# Designing a minibinder for a SigE family sigma factor

The target was a SigE family RNA polymerase sigma factor from Actinomycetes.

Target sequence: MTDEDEAAFDEFVAARSTALLRTAILVCGASAHDAEDLVQGALEKVYRHWSRIRADNPEAYARKVVVNSAITRSRRRRVIQEITFAAPPDTPVDAPDLGLREAMLTELRKLPARMRAVLVLRYWEDQSEAETAAQLGCSVGTVKSQAARGLARIREAMVEGVPA

Starting binder: MDEEMIEEFVDLAAEFIIQLALYSVAGASLEELKELLDKIERKLEKFGEKYGNDELFDVMIAKFRDLVKEFEDSFEEKARR

Structure prediction before any mutation:
Amino acid sequence: MTDEDEAAFDEFVAARSTALLRTAILVCGASAHDAEDLVQGALEKVYRHWSRIRADNPEAYARKVVVNSAITRSRRRRVIQEITFAAPPDTPVDAPDLGLREAMLTELRKLPARMRAVLVLRYWEDQSEAETAAQLGCSVGTVKSQAARGLARIREAMVEGVPA
Amino acid sequence: MDEEMIEEFVDLAAEFIIQLALYSVAGASLEELKELLDKIERKLEKFGEKYGNDELFDVMIAKFRDLVKEFEDSFEEKARR
Repeated sequence: MTDEDEAAFDEFVAARSTALLRTAILVCGASAHDAEDLVQGALEKVYRHWSRIRADNPEAYARKVVVNSAITRSRRRRVIQEITFAAPPDTPVDAPDLGLREAMLTELRKLPARMRAVLVLRYWEDQSEAETAAQLGCSVGTVKSQAARGLARIREAMVEGVPA
Repeated sequence: MDEEMIEEFVDLAAEFIIQLALYSVAGASLEELKELLDKIERKLEKFGEKYGNDELFDVMIAKFRDLVKEFEDSFEEKARR
């Protein structure tokens, strides 16, 4: 990597790392620490391939890495929970009145990782169904069905969390 | 009752709620939230142009705006801390 290439990479990181972190937080569903690890890993991959991807939308490449790594990490976590019979964290039964906002956030975090990734790409990143399918490596039909299921779960939480 | 109008509104409302929830989780600023709310209002206006002479439509829109106001107030409380 030349000095000019490295300076351009540093500029890319400075310009885009906050947006990548927000995407990572949304798709991760876990702690902010996990999201920072995902972004760091994606930026390392961008750095390794910088001369190739520099002129060809490096932010989209980094986003793809973040999103797909988050899905993979969630599958590993689910398998470990099944083997150890570990229960997911519970919401306190006597929690104060949780408004609609907290109910929506809780449901978002409960979604399967691919379903959450579809919602993030469609509604946070404003990607089309076709763009989302290409980024996730799945069919447009899968994107449509995952989005519909995710919306349905959020609608159910909306009814539960706030009087209509 | 117009089933087509209700289905279209329910889908639109669910989309807006997802966007509001994602903005909240991402730690969006109040300014970013207001930009989203402007986009939502523009889409509601277009929806209203299509269906705007129906009393059920007016009730549904009013209830949805109350929900959006709740999200906005929650953001403002956090911003003041």

All structures and outcomes here come from prediction rather than measurement, and real binding may differ.

## Helix 1 along the hydrophobic groove

Trial 1 scored E15D and V25R on the binder. Verdict: a predicted loss, so the starting design remained the parent. E15 had rested against target Y123, and V25 against target L26 and L105. The variant could not be placed reliably. A long, charged arginine may have suited those leucines poorly, but the changes were not separated.

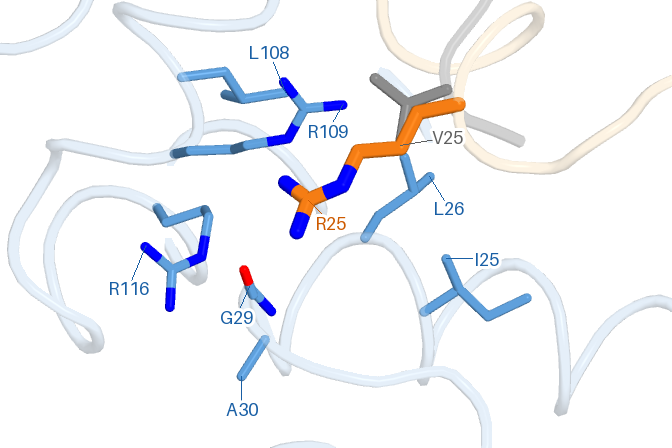
V25R near target I25, L26, L108 and R109, with the old side chain gray, the new one orange and target residues blue. Each close-up shows one of several predicted models, with close polar atoms joined by dashes; the description keeps to bonds found in a majority of the models.

In trial 2, our model estimated that L22Y diminished binding. Binder L22 had occupied a pocket lined by target L26, L108, V120, Y123 and W124. The tyrosine variant had no dependable binding mode, perhaps because a hydroxyl was costly to bury there.

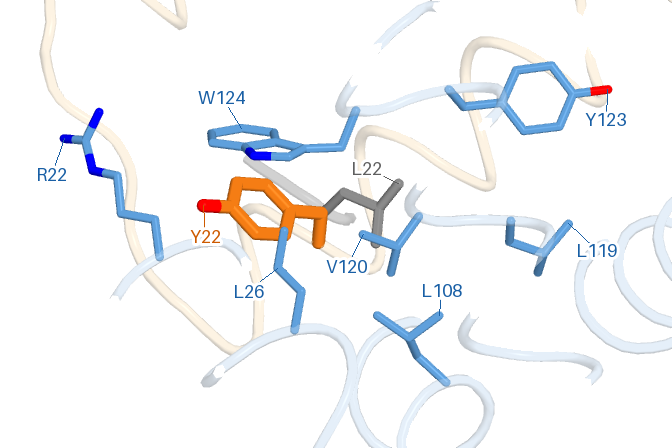
L22Y, laid onto the parent's pose, among target L26, L108, V120, Y123 and W124.

Trial 3 put I18H on the binder: predicted binding down versus the parent. I18 had nestled among target L119, Y123, L151 and I154. With histidine the docking became uncertain, plausibly because a polar ring matched this oily patch badly.

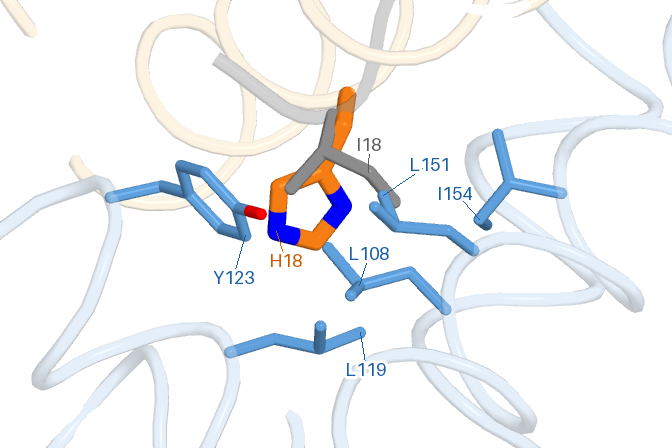
I18H beside target L119, Y123, L151 and I154.

Trial 4 scored S24D. Verdict: a large predicted gain, making this the parent. Binder S24 had only grazed target R101 and L105, whereas aspartate formed a salt bridge with R101 and leaned on L105. Binder E70 also gained a hydrogen bond to the target's L100 backbone. Pairing the arginine with an opposite charge probably anchored this edge of the groove.

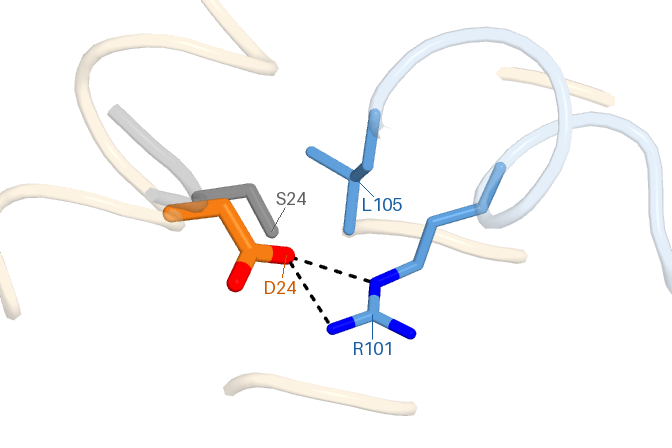
S24D with target R101 and L105.

In trial 5, our model estimated that Q19F sharply diminished binding. Binder Q19 had lain against target Y123, and the variant's placement was unreliable. Phenylalanine was bulkier and lacked glutamine's hydrogen-bonding amide, but the contacts did not explain so large a drop.

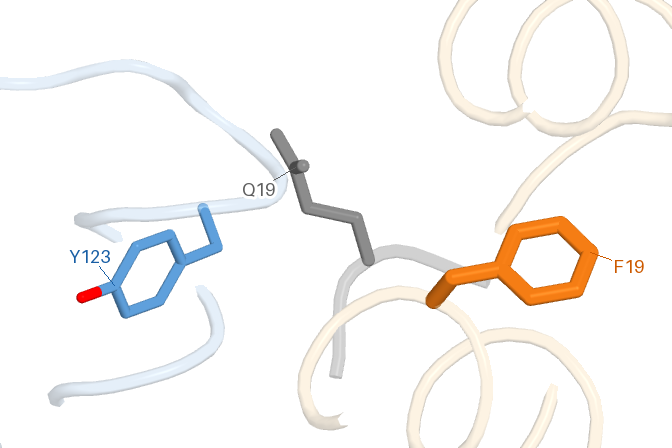
Q19F, laid onto the parent's pose, next to target Y123.

Trial 6 put L22F and L56Q on the binder: predicted binding up, and both were carried forward. F22 kept target L26, L108, V120 and W124, exchanging Y123 for L119, while binder D24 lost touch with target L105. Position 56 made no lasting target contact in either form. A nonpolar ring filling the pocket was the likelier cause, though it was not tested alone.

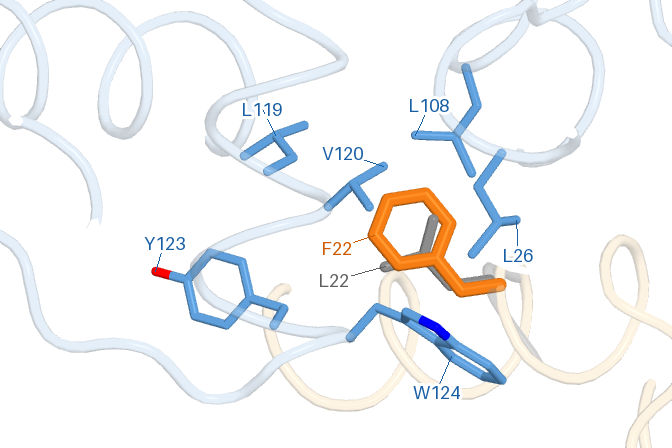
L22F among target L26, L108, L119, V120, Y123 and W124.

Trial 7 scored E15K, I17G, I18V and V25Q. Verdict: a predicted gain, and all four entered the parent. K15 kept the contacts with target Y123 and L151. G17 gave up target I154 and only brushed M104, V18 let go of L151, and Q25 moved from target L26 to L105.

Binder Q19 gained a hydrogen bond to the target's Y123 backbone, binder D24 regained target L105, and binder F64 replaced A13 against target M158. Smaller side chains may have let the helix settle differently, but no single change could be credited.

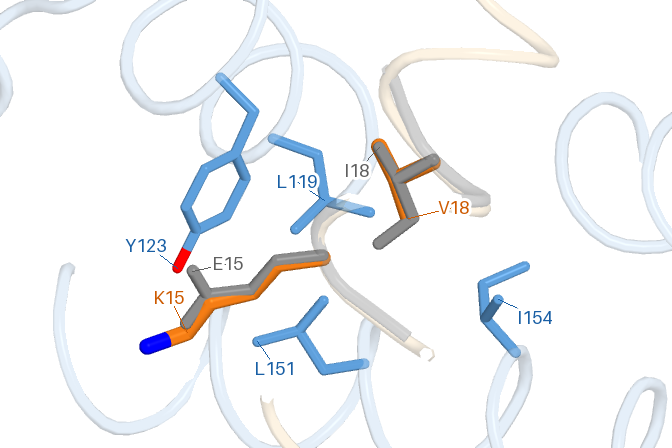
I18V and E15K near target L119, Y123, L151 and I154.

## The flanks at target R155 and R101

In trial 8, our model estimated that A14V with F71I diminished binding. Binder A14 had touched only target R155, and valine added L151, I154 and M158. I71 still met target R101, but without a flat ring to lay against it. Binder E7 gained a salt bridge with target R155, while binder V18 lost target Y123 and binder F64 lost target M158.

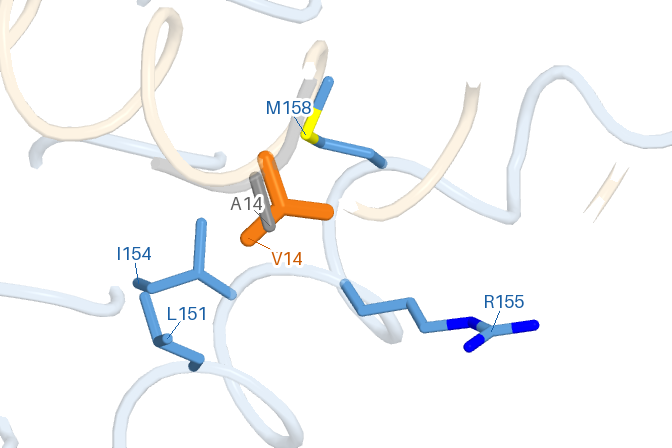
A14V against target L151, I154, R155 and M158.

Trial 9 put A14V and E70Q on the binder: predicted binding flat, so the parent stayed. V14 made the same contacts, with the same exchanges nearby, and binder K63 left target V162. Q70 lay less snugly than glutamate but kept its hydrogen bonds to the target's L100 and R101 backbone. With A14V tolerated here, F71I became the likelier cause of the previous loss.

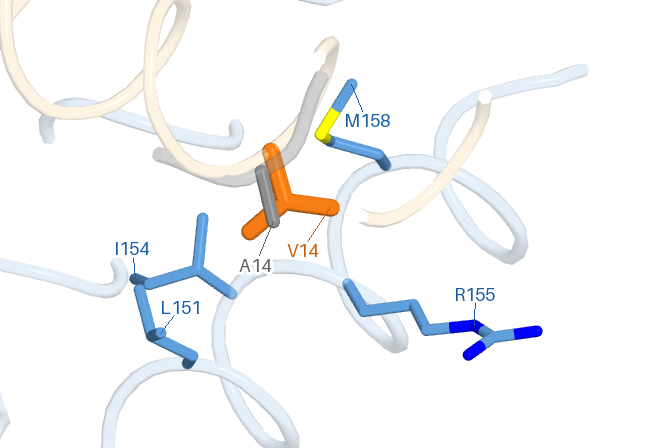
A14V beside target L151, I154, R155 and M158.

## The pocket around binder position 22

Trial 10 scored K15E, A21L, F22Y and K63I. Verdict: a large predicted loss. E15 kept target Y123 but lost L151, and I63 stayed on target V162. L21 pressed into target M104, L105 and L108, where alanine had made little contact. Y22 kept phenylalanine's neighbors, while binder Q19 lost its bond to the target's Y123 backbone. A buried hydroxyl or crowding by L21 could have been responsible.

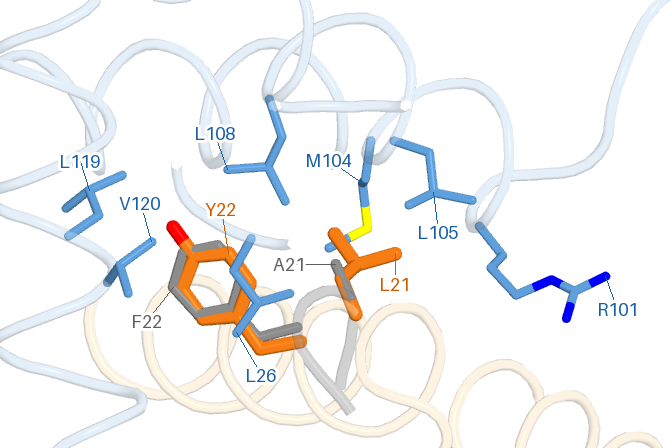
F22Y and A21L near target L26, M104, L105, L108, L119 and V120.

In trial 11, our model estimated that F22W diminished binding. Tryptophan kept the pocket contacts, added target R116 and Y123, and hydrogen bonded to the L119 backbone. However, binder Q19 lost its backbone bond to target Y123, and binder D24 came away from target L105. The larger ring probably shifted the helix at its neighbors' expense.

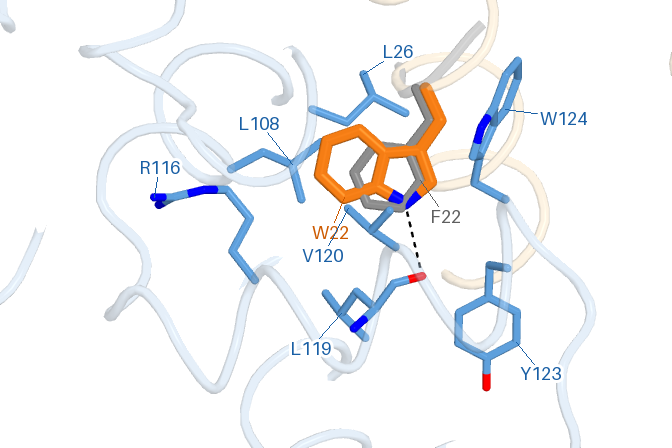
F22W among target L26, L108, R116, L119, V120, Y123 and W124.

## Helix 3 and the rim of the site

Trial 12 put Y23W, Q56F, F64W and E70F on the binder: predicted binding far down. W23 still met target W124, W64 still met target M158, and position 56 remained out of contact. F70 lost everything glutamate had held at target G99, L100 and R101, and binder S74 also released R101. Phenylalanine's side chain could not replace the hydrogen bonds to the backbone, making E70F the leading suspect.

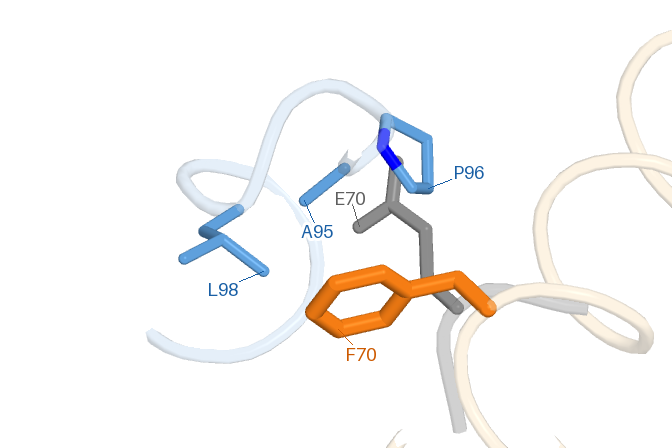
E70F near target A95, P96 and L98, with the old binder laid onto the new pose.

Trial 13 scored V10R, D11S, E32R and F71S. Verdict: a large predicted loss. R10 set a positive charge against target R155, while S11 gave up the salt bridge there. R32 traded its predecessor's salt bridge with target R22 for contact and a backbone hydrogen bond at W124. S71 scarcely reached target R101, and binder E70 lost its backbone bonds. Disrupting the partners of these arginines together probably explained the drop.

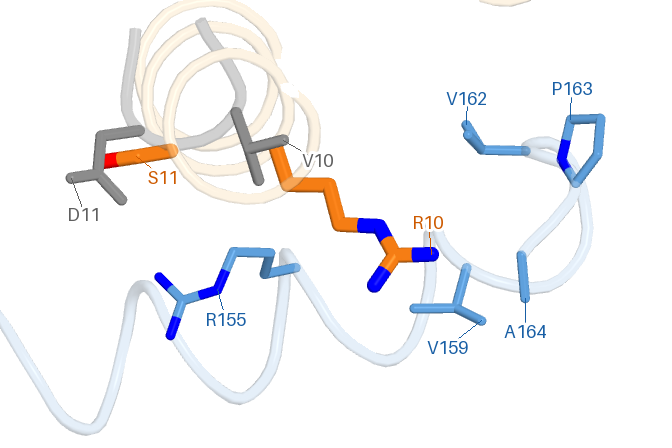
V10R and D11S near target R155, V159 and V162.

In trial 14, our model estimated that A13R, A26L, Q56E and F71Y diminished binding. Binder R13 lay more fully on target M158, and E56 stayed clear of the target. The binder's new L26 added target I25 to its contacts with target R22, L26 and W124. Y71 added target M104 to R101, while binder V18 lost target Y123. These mostly broader contacts offered no clear explanation.

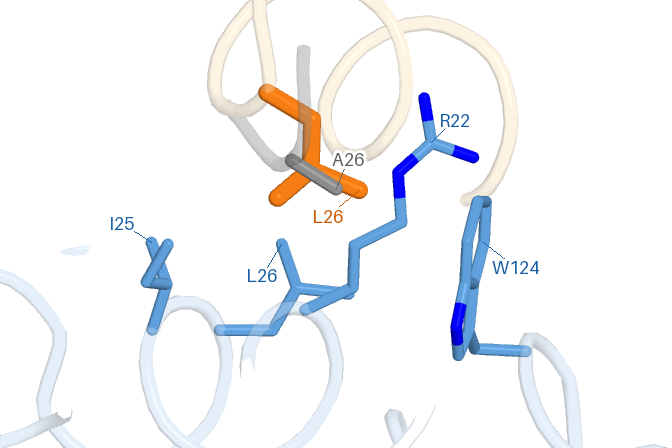
Binder A26L beside target R22, I25, L26 and W124.

Trial 15 put V10Q, A14V, V18I and D24E on the binder: predicted binding flat, and none was kept. Q10 only skimmed target R155 and V159. V14 again spread across target L151, I154, R155 and M158, but I18 retained only I154, losing L119 and Y123. E24 preserved the salt bridge with target R101 while leaving L105, suggesting that charge mattered more than length.

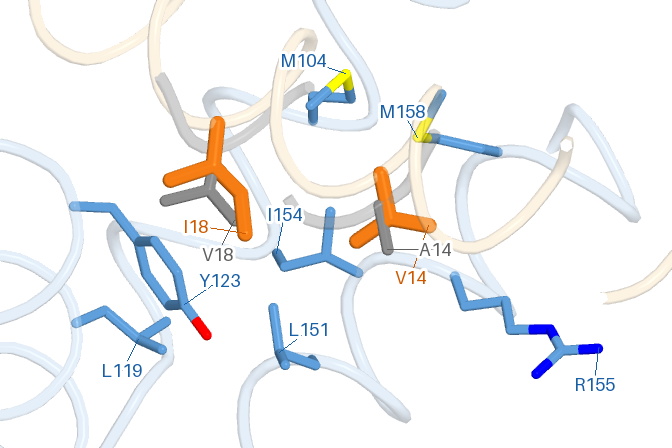
V18I and A14V near target L119, Y123, L151, I154, R155 and M158.

Trial 16 scored V10F and E70Q. Verdict: predicted neutral, leaving the parent in place. F10 added target V159 to R155, and binder E7 formed a salt bridge with R155. Q70 again kept the bonds to the target's L100 and R101 backbone, as an amide oxygen could accept them without a charge.

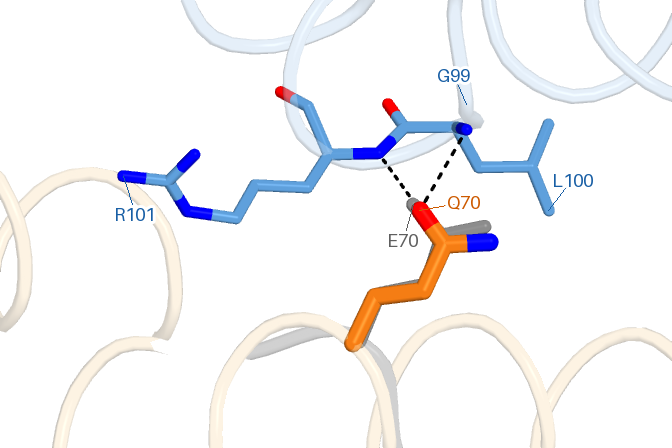
E70Q with target G99, L100 and R101.

In trial 17, our model estimated that V10F alone did not appreciably change binding, and it was not kept. The target V159 contact and the binder E7 salt bridge both returned, apparently too peripheral to help. Comparison with trial 16 showed that E70Q was also roughly neutral.

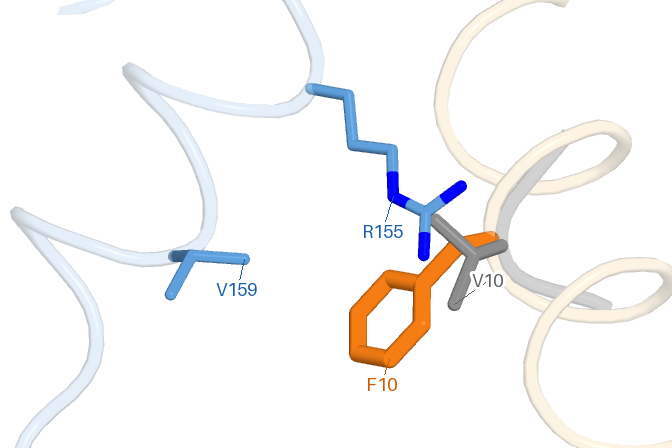
V10F against target R155 and V159.

Trial 18 put A13L, F22W, A28D and K78W on the binder: predicted binding far down. In the parent, A13 and A28 had just brushed target M158 and R22 respectively, F22 had filled the pocket, and K78 had sat near the like-charged target R101. The variant had no trustworthy placement. F22W had been unfavorable alone, but the further drop could not be assigned.

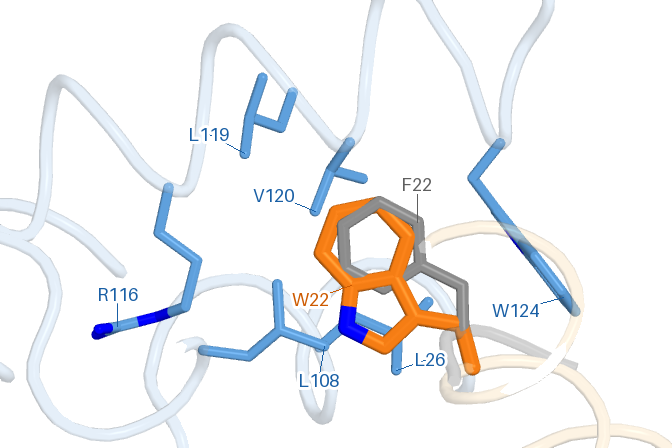
F22W near target L26, L108, R116, L119, V120 and W124.

## What this target wants from a binder

The best design came from trial 7. It carried E15K, I17G, I18V, L22F, S24D, V25Q and L56Q, and was predicted to bind far better than the start.

Final binder: MDEEMIEEFVDLAAKFGVQLAFYDQAGASLEELKELLDKIERKLEKFGEKYGNDEQFDVMIAKFRDLVKEFEDSFEEKARR

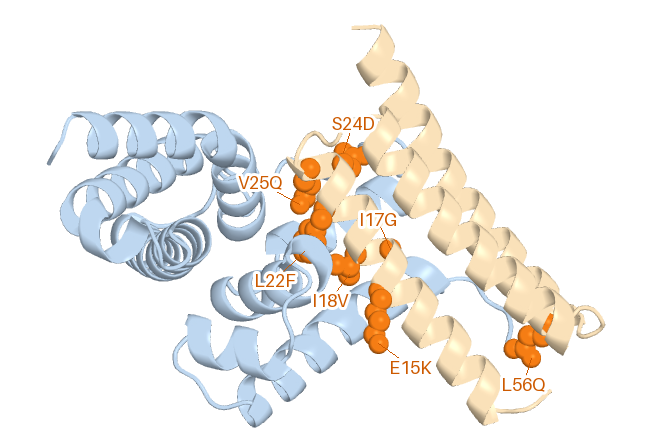
The final complex, with the target pale blue, the binder pale orange and side chains that differ from the start as orange spheres.

The predictions favored a nonpolar center: phenylalanine at binder position 22, in the pocket of target L26, L108, L119, V120 and W124, and valine or isoleucine at 18, near target I154. Binder L67 covered target L100, M104 and M158 but was never varied.

Around that center, they favored an acid at binder 24 for target R101, glutamine at 19 for the target's Y123 backbone, and glutamate or glutamine at 70 for the target's L100 and R101 backbone. Binder F71 against target R101 looked worth keeping, as did the salt bridges from binder D11 to target R155 and binder E32 to target R22, though these were only changed in combination.

The predictions disfavored tyrosine or tryptophan at binder 22, histidine at 18 and phenylalanine at 19. On less direct evidence, they also disfavored phenylalanine at 70 and arginine at 10, 25 or 32. Extra nonpolar bulk at 10 or 14 added contacts without any predicted benefit.